Reshaping a nanobody against a cubilin CUB domain

The target was a CUB domain of human cubilin, a receptor involved in vitamin B12 uptake. The site lay across a set of beta strands and their neighbouring loops, where exposed aromatic side chains were bordered by polar and charged ones.

Target sequence: CGGTLYGDRGSFTSPGYPGTYPNNTYCEWVLVAPAGRLVTINFYFISIDDPGDCVQNYLTLYDGPNASSPSSGPYCGGDTSIAPFVASSNQVFIKFHADYARRPSAFRLTWDS

The binder, a 117-residue nanobody, started as: QWQLVESGGGLVQAGGSLRLSCTASGFTFSDYGLGWYRQTAGNEREWVAFIDDEGDALYADSVKGRFTISRDNAKNTVYLQMNSLKPEDTAVYYCAAKRGYSGRRSWGQGTPVTVSS

Predicted structure:
Amino acid sequence: CGGTLYGDRGSFTSPGYPGTYPNNTYCEWVLVAPAGRLVTINFYFISIDDPGDCVQNYLTLYDGPNASSPSSGPYCGGDTSIAPFVASSNQVFIKFHADYARRPSAFRLTWDS
Amino acid sequence: QWQLVESGGGLVQAGGSLRLSCTASGFTFSDYGLGWYRQTAGNEREWVAFIDDEGDALYADSVKGRFTISRDNAKNTVYLQMNSLKPEDTAVYYCAAKRGYSGRRSWGQGTPVTVSS
């Protein structure tokens, strides 16, 4: 899972979507839009089972190419209305951290620029 | 203007069944993920079921095995078949449509469901 995704738009999912992701799943994506574009990420669907503090299982977005960039999140819990994430540049780093999933859990994010 | 209209709610005894419908006007479902959510007084809306644009369905743990989400794109309608209803399923049920690349989201006005024991 993970990798660098190029282009002006795209989509990616948790491993095993629409099924639940495996235990000990750790994925990292870098989105790279054309220079001069701003990346927008939409939460098409997100349900990440966690005891409530988003420590064991979570999704984090970063406004830039790596984890040193300003962050948004962590995100966990059942699907809700989450506003799009609007980056300040053409690159976004995404980290998915899941120690385990006891309940049905999956996500799909989309992005455009 | 885009609209979503839920129907099919009502009063039912515990153990009974209901089928909710949600029909779109002003847009076409084919590019959308569709979800059912519910809300009790004083609480946030909770996700119940979701079906993506390819027809893959996902369910909250509390309803898995009892509820079935389905879609009929020709009729611009999403359904929630609710079986083996329990008093804790009492809520206002809302449908929502989410478009993948635009971030656009639309909500219906809700259909109340009451499950008595």

Residues are numbered sequentially along each chain, without an antibody scheme. In the starting model, the nanobody's CDR2 and framework covered cubilin's Y44 and F45, with salt bridges to cubilin's R108 and D79 nearby. Every structure and binding outcome here was predicted by computer, and none was measured. A script chose the replacements, making each variant from the running best.

The first variant was F50V in CDR2, where the phenylalanine had rested against cubilin's Y44 and F45. The result was a large predicted loss. The nanobody could no longer be placed reliably on the target, perhaps because valine was too short to cover those aromatic rings.

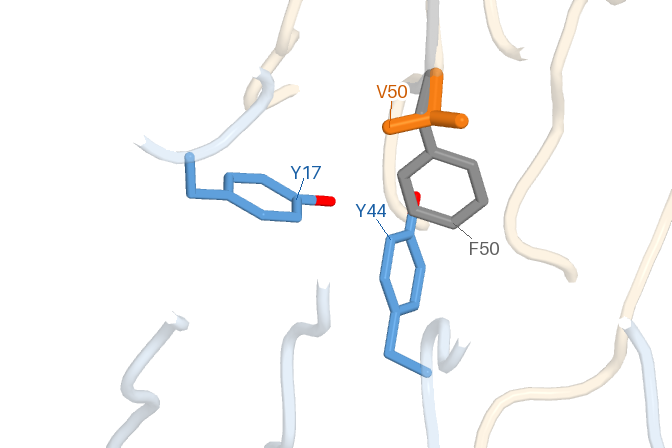
F50V near cubilin's Y17 and Y44, with the old binder overlaid on the new pose, the old side chain gray, the new one orange and target residues blue. Only one of the repeated predictions is pictured each time, with dashes for its possible hydrogen bonds; a bond that most other predictions lack is treated as absent in the text.

Next came Y32M in CDR1, replacing a tyrosine that only grazed cubilin's Y44. The predicted effect was neutral. Methionine made the same marginal contact, suggesting that the ring had contributed little.

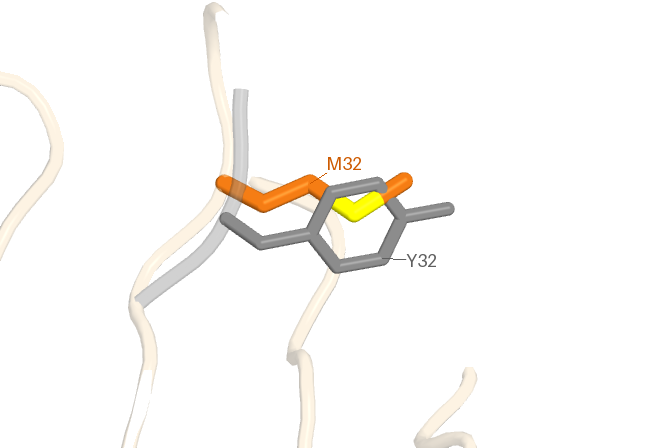
Y32M, with no cubilin residue close enough to be drawn.

G33A/F50W added a methyl group to a CDR1 glycine whose backbone hydrogen-bonded to cubilin's Y44, and enlarged the ring lying against the target's Y44 and F45. The modelled interface deteriorated sharply. No trustworthy binding arrangement emerged. Crowding around Y44 was a plausible cause, though this variant could not separate the replacements.

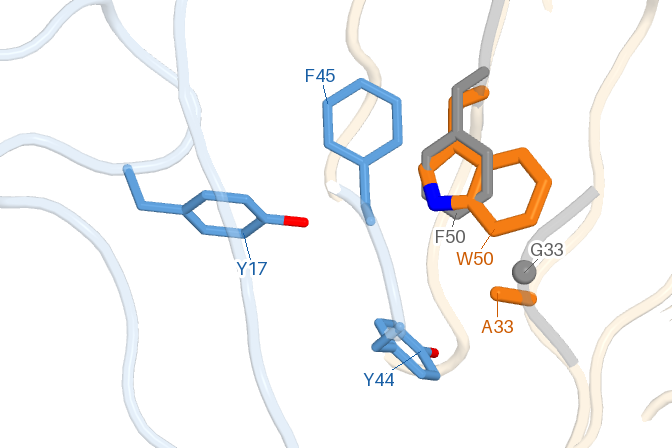
G33A/F50W with cubilin's Y17, Y44 and F45.

In CDR3, R99G/G100L replaced an arginine that brushed cubilin's Y44 and a glycine whose backbone hydrogen-bonded to cubilin's T110. The pair brought a predicted gain and became the running best. L100 kept the backbone bond and laid its side chain against Y44 and T110, while G99 remained peripheral. The nanobody's D52 also gained a salt bridge to cubilin's R108, although its K98 lost the one to D79. Burying nonpolar surface under leucine may have helped, but so may glycine's flexibility at 99, and neither was tested alone.

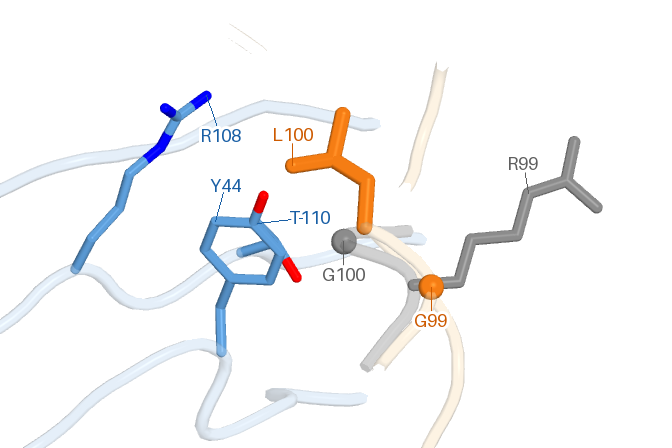
R99G/G100L with cubilin's Y44, R108 and T110.

D56V/R105A changed a CDR2 aspartate lying against cubilin's P18, along with a CDR3 arginine that formed a salt bridge with the target's D79, touched T80 and hydrogen-bonded to S81. The predicted effect was negative. Valine still met P18, but alanine scarcely reached T80, and the nanobody's E54 lost its salt bridge to cubilin's R108. The missing polar contacts could explain the decline, without pinning it on either replacement.

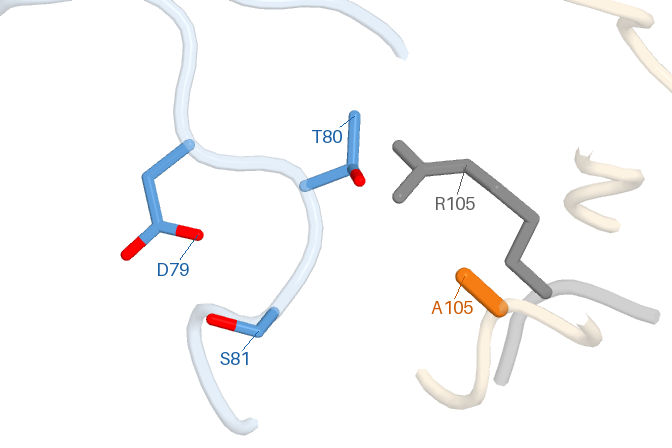
R105A with cubilin's D79, T80 and S81.

F50W was then tried alone, again replacing the phenylalanine against cubilin's Y44 and F45. The modelled interface held about level, and F50 stayed. Tryptophan covered the same residues, so either large aromatic seemed to serve. That cast suspicion on G33A in the earlier pair, although CDR3 had changed in between.

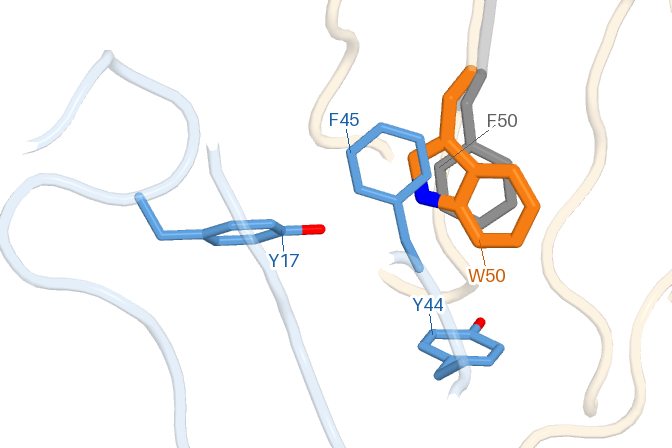
F50W with cubilin's Y17, Y44 and F45.

Y101D removed a CDR3 tyrosine that lay across cubilin's R9, T110, W111 and D112 and hydrogen-bonded through its backbone to N42. Neither a predicted gain nor a loss emerged. Aspartate formed a salt bridge with R9 but also sat near the negatively charged D112, so attraction and repulsion may have cancelled.

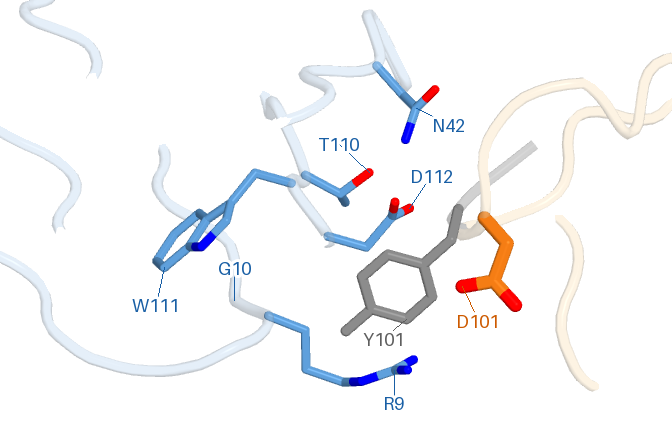
Y101D with cubilin's R9, G10, N42, T110, W111 and D112.

Y101N put a neutral amide in place of that same tyrosine and its broad contact. This gave a slight predicted gain and was carried forward. Asparagine only skimmed cubilin's N42 and D112, so its own contacts did not explain the result. Any benefit may have been indirect: the nanobody's G103 backbone now bonded to N42, and its K98 regained the salt bridge to cubilin's D79.

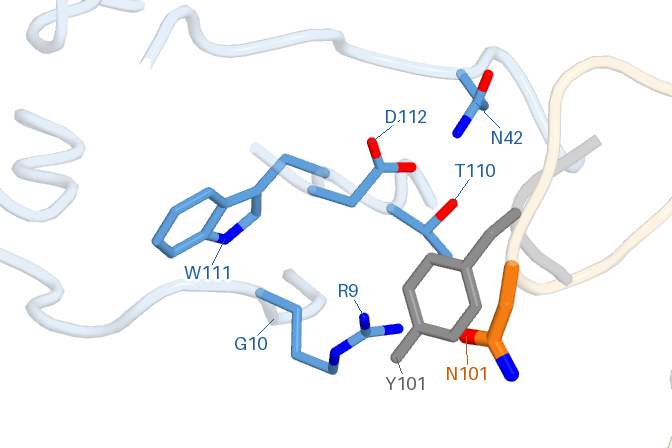
Y101N with cubilin's R9, G10, N42, T110, W111 and D112.

G99E/S102N altered CDR3 residues in glancing contact with cubilin's Y44 and N42, respectively. The predicted effect was strongly negative. Both new side chains stayed at the fringe, and the contacts offered no clear explanation. A changed preference in loop shape was one possibility.

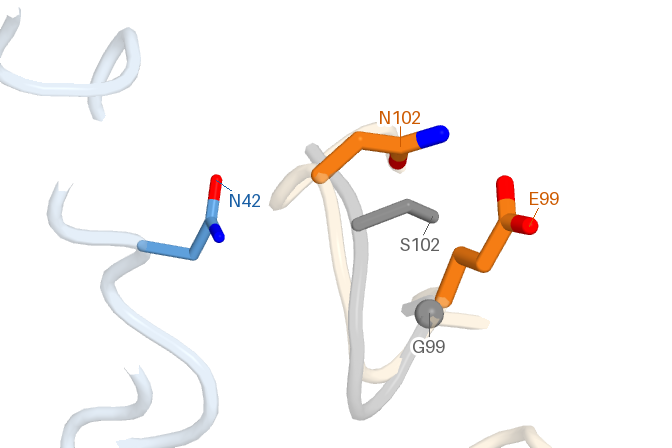
G99E/S102N with cubilin's N42.

R105L replaced an arginine that, in the running best, now hydrogen-bonded to the backbone of cubilin's F43. The prediction hardly moved. Leucine settled against the target's T80 and S81 and made a backbone hydrogen bond to S81, while the nanobody's G103 lost its bond to cubilin's N42. The trade looked even, suggesting that the positive charge was dispensable at this stage.

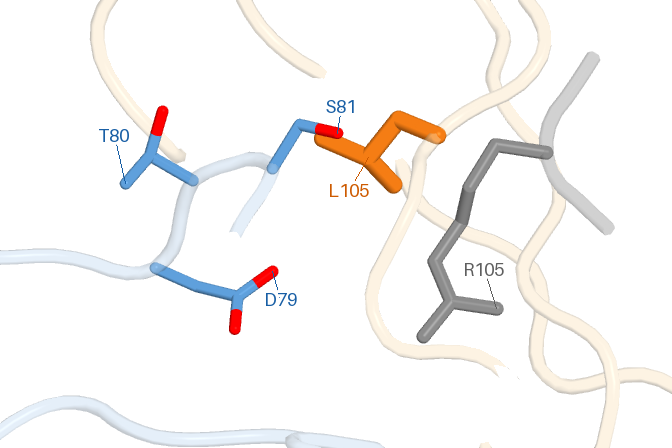
R105L with cubilin's D79, T80 and S81, the old binder overlaid on the new pose.

G33F/R105W placed aromatic rings at the glycine bonded to cubilin's Y44 and the arginine bonded to the backbone of cubilin's F43. A large predicted loss followed, and the complex was too uncertain for contacts to be read. Both variants that replaced the nanobody's G33 had now ended this way, hinting at little room for a side chain there, though each carried a second replacement.

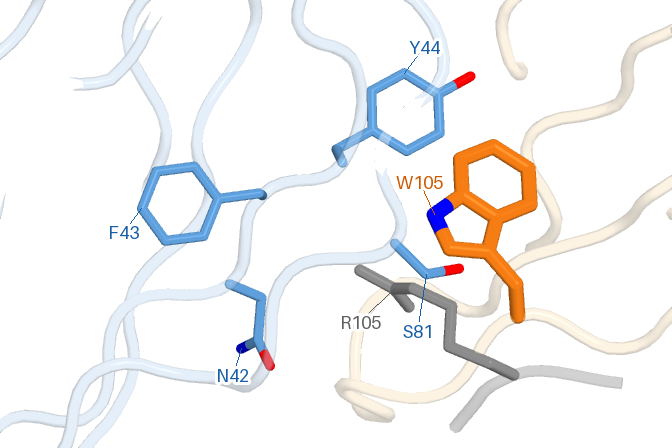
R105W with cubilin's N42, F43, Y44 and S81.

R105T exchanged the same arginine, with its bond to cubilin's F43, for a short side chain bearing a hydroxyl. The modelled interface improved slightly, making this the running best. Threonine both touched and hydrogen-bonded to the target's S81. Elsewhere, the nanobody's E54 recovered its salt bridge to cubilin's R108, and its K98 bonded to the backbone of cubilin's T80. A compact polar residue probably suited this polar loop.

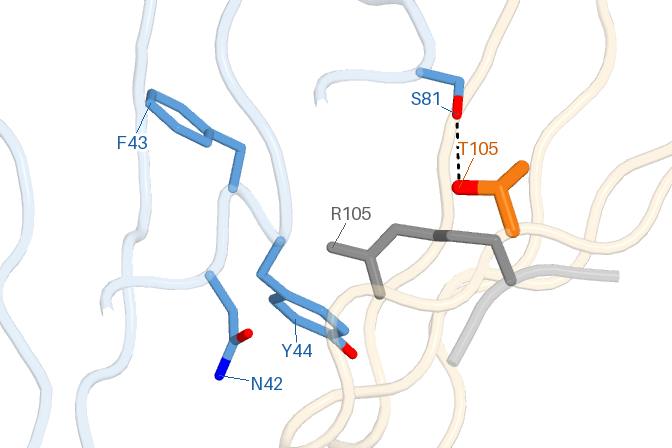
R105T with cubilin's N42, F43, Y44 and S81.

D56A/N101H trimmed the aspartate beside cubilin's P18 and replaced the asparagine that lightly touched the target's N42, T110 and D112. The predicted effect was negligible. Alanine kept the P18 contact, while histidine lay against cubilin's R9, T110 and D112, hydrogen-bonding to D112 and, through its backbone, to N42. The fuller contact brought no net benefit, although the replacements could have offset each other.

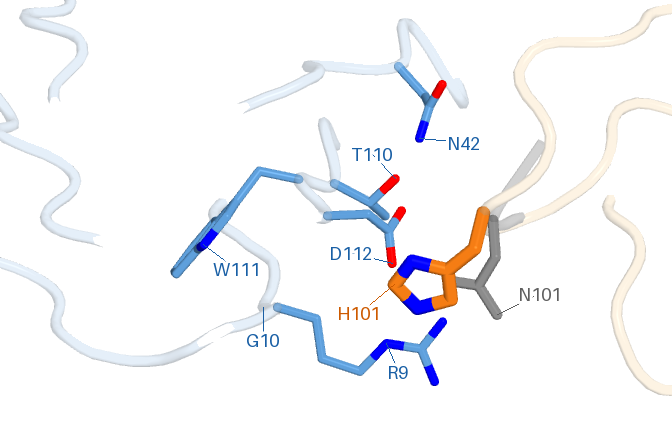
N101H with cubilin's R9, G10, N42, T110, W111 and D112.

N101Y restored the original tyrosine where asparagine skimmed cubilin's N42, T110 and D112. The modelled interface fared about the same, so N101 stayed. The ring again covered the target's R9, T110 and W111, while the nanobody's T105 lost its close packing with cubilin's S81. Asparagine's earlier edge therefore seemed small and possibly dependent on the surrounding sequence.

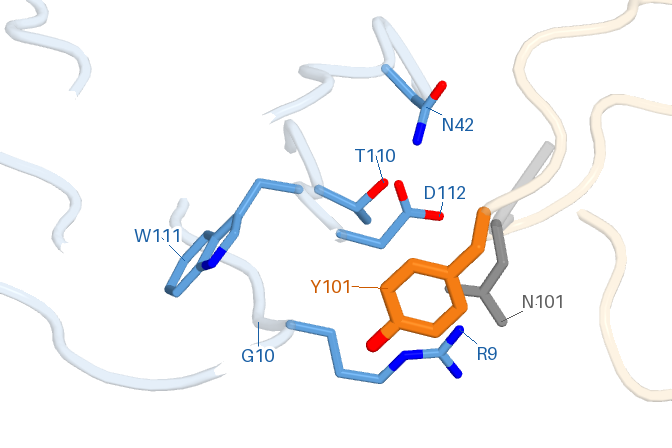
N101Y with cubilin's R9, G10, N42, T110, W111 and D112.

The best design overall was R99G/G100L/Y101N/R105T, with every replacement in CDR3. It showed a large predicted gain over the start, and its interface was modelled with confidence.

Final sequence: QWQLVESGGGLVQAGGSLRLSCTASGFTFSDYGLGWYRQTAGNEREWVAFIDDEGDALYADSVKGRFTISRDNAKNTVYLQMNSLKPEDTAVYYCAAKGLNSGRTSWGQGTPVTVSS

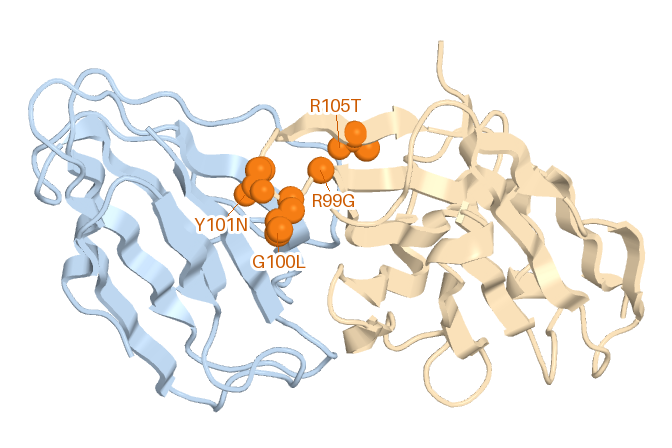
The final complex, with cubilin pale blue, the nanobody pale orange and the side chains that differ from the start as orange spheres.

The predictions favored a binder that covered cubilin's Y44 and F45, using a large aromatic at 50 supported by W47 and L58, with glycine retained at 33. Around that core, the nanobody's acidic D52, D53 and E54 paired with cubilin's R108, and its Y37 and K98 held cubilin's D79, though these polar positions were never varied.

In CDR3, the models favored G99 together with a leucine at 100 reaching cubilin's Y44 and T110, and slightly preferred threonine at 105 beside cubilin's S81. Binder position 101 tolerated varied chemistry and gained little from extra contact. The predictions argued against shrinking F50 to valine and, on evidence from paired replacements only, against a side chain at 33, G99E/S102N and D56V/R105A.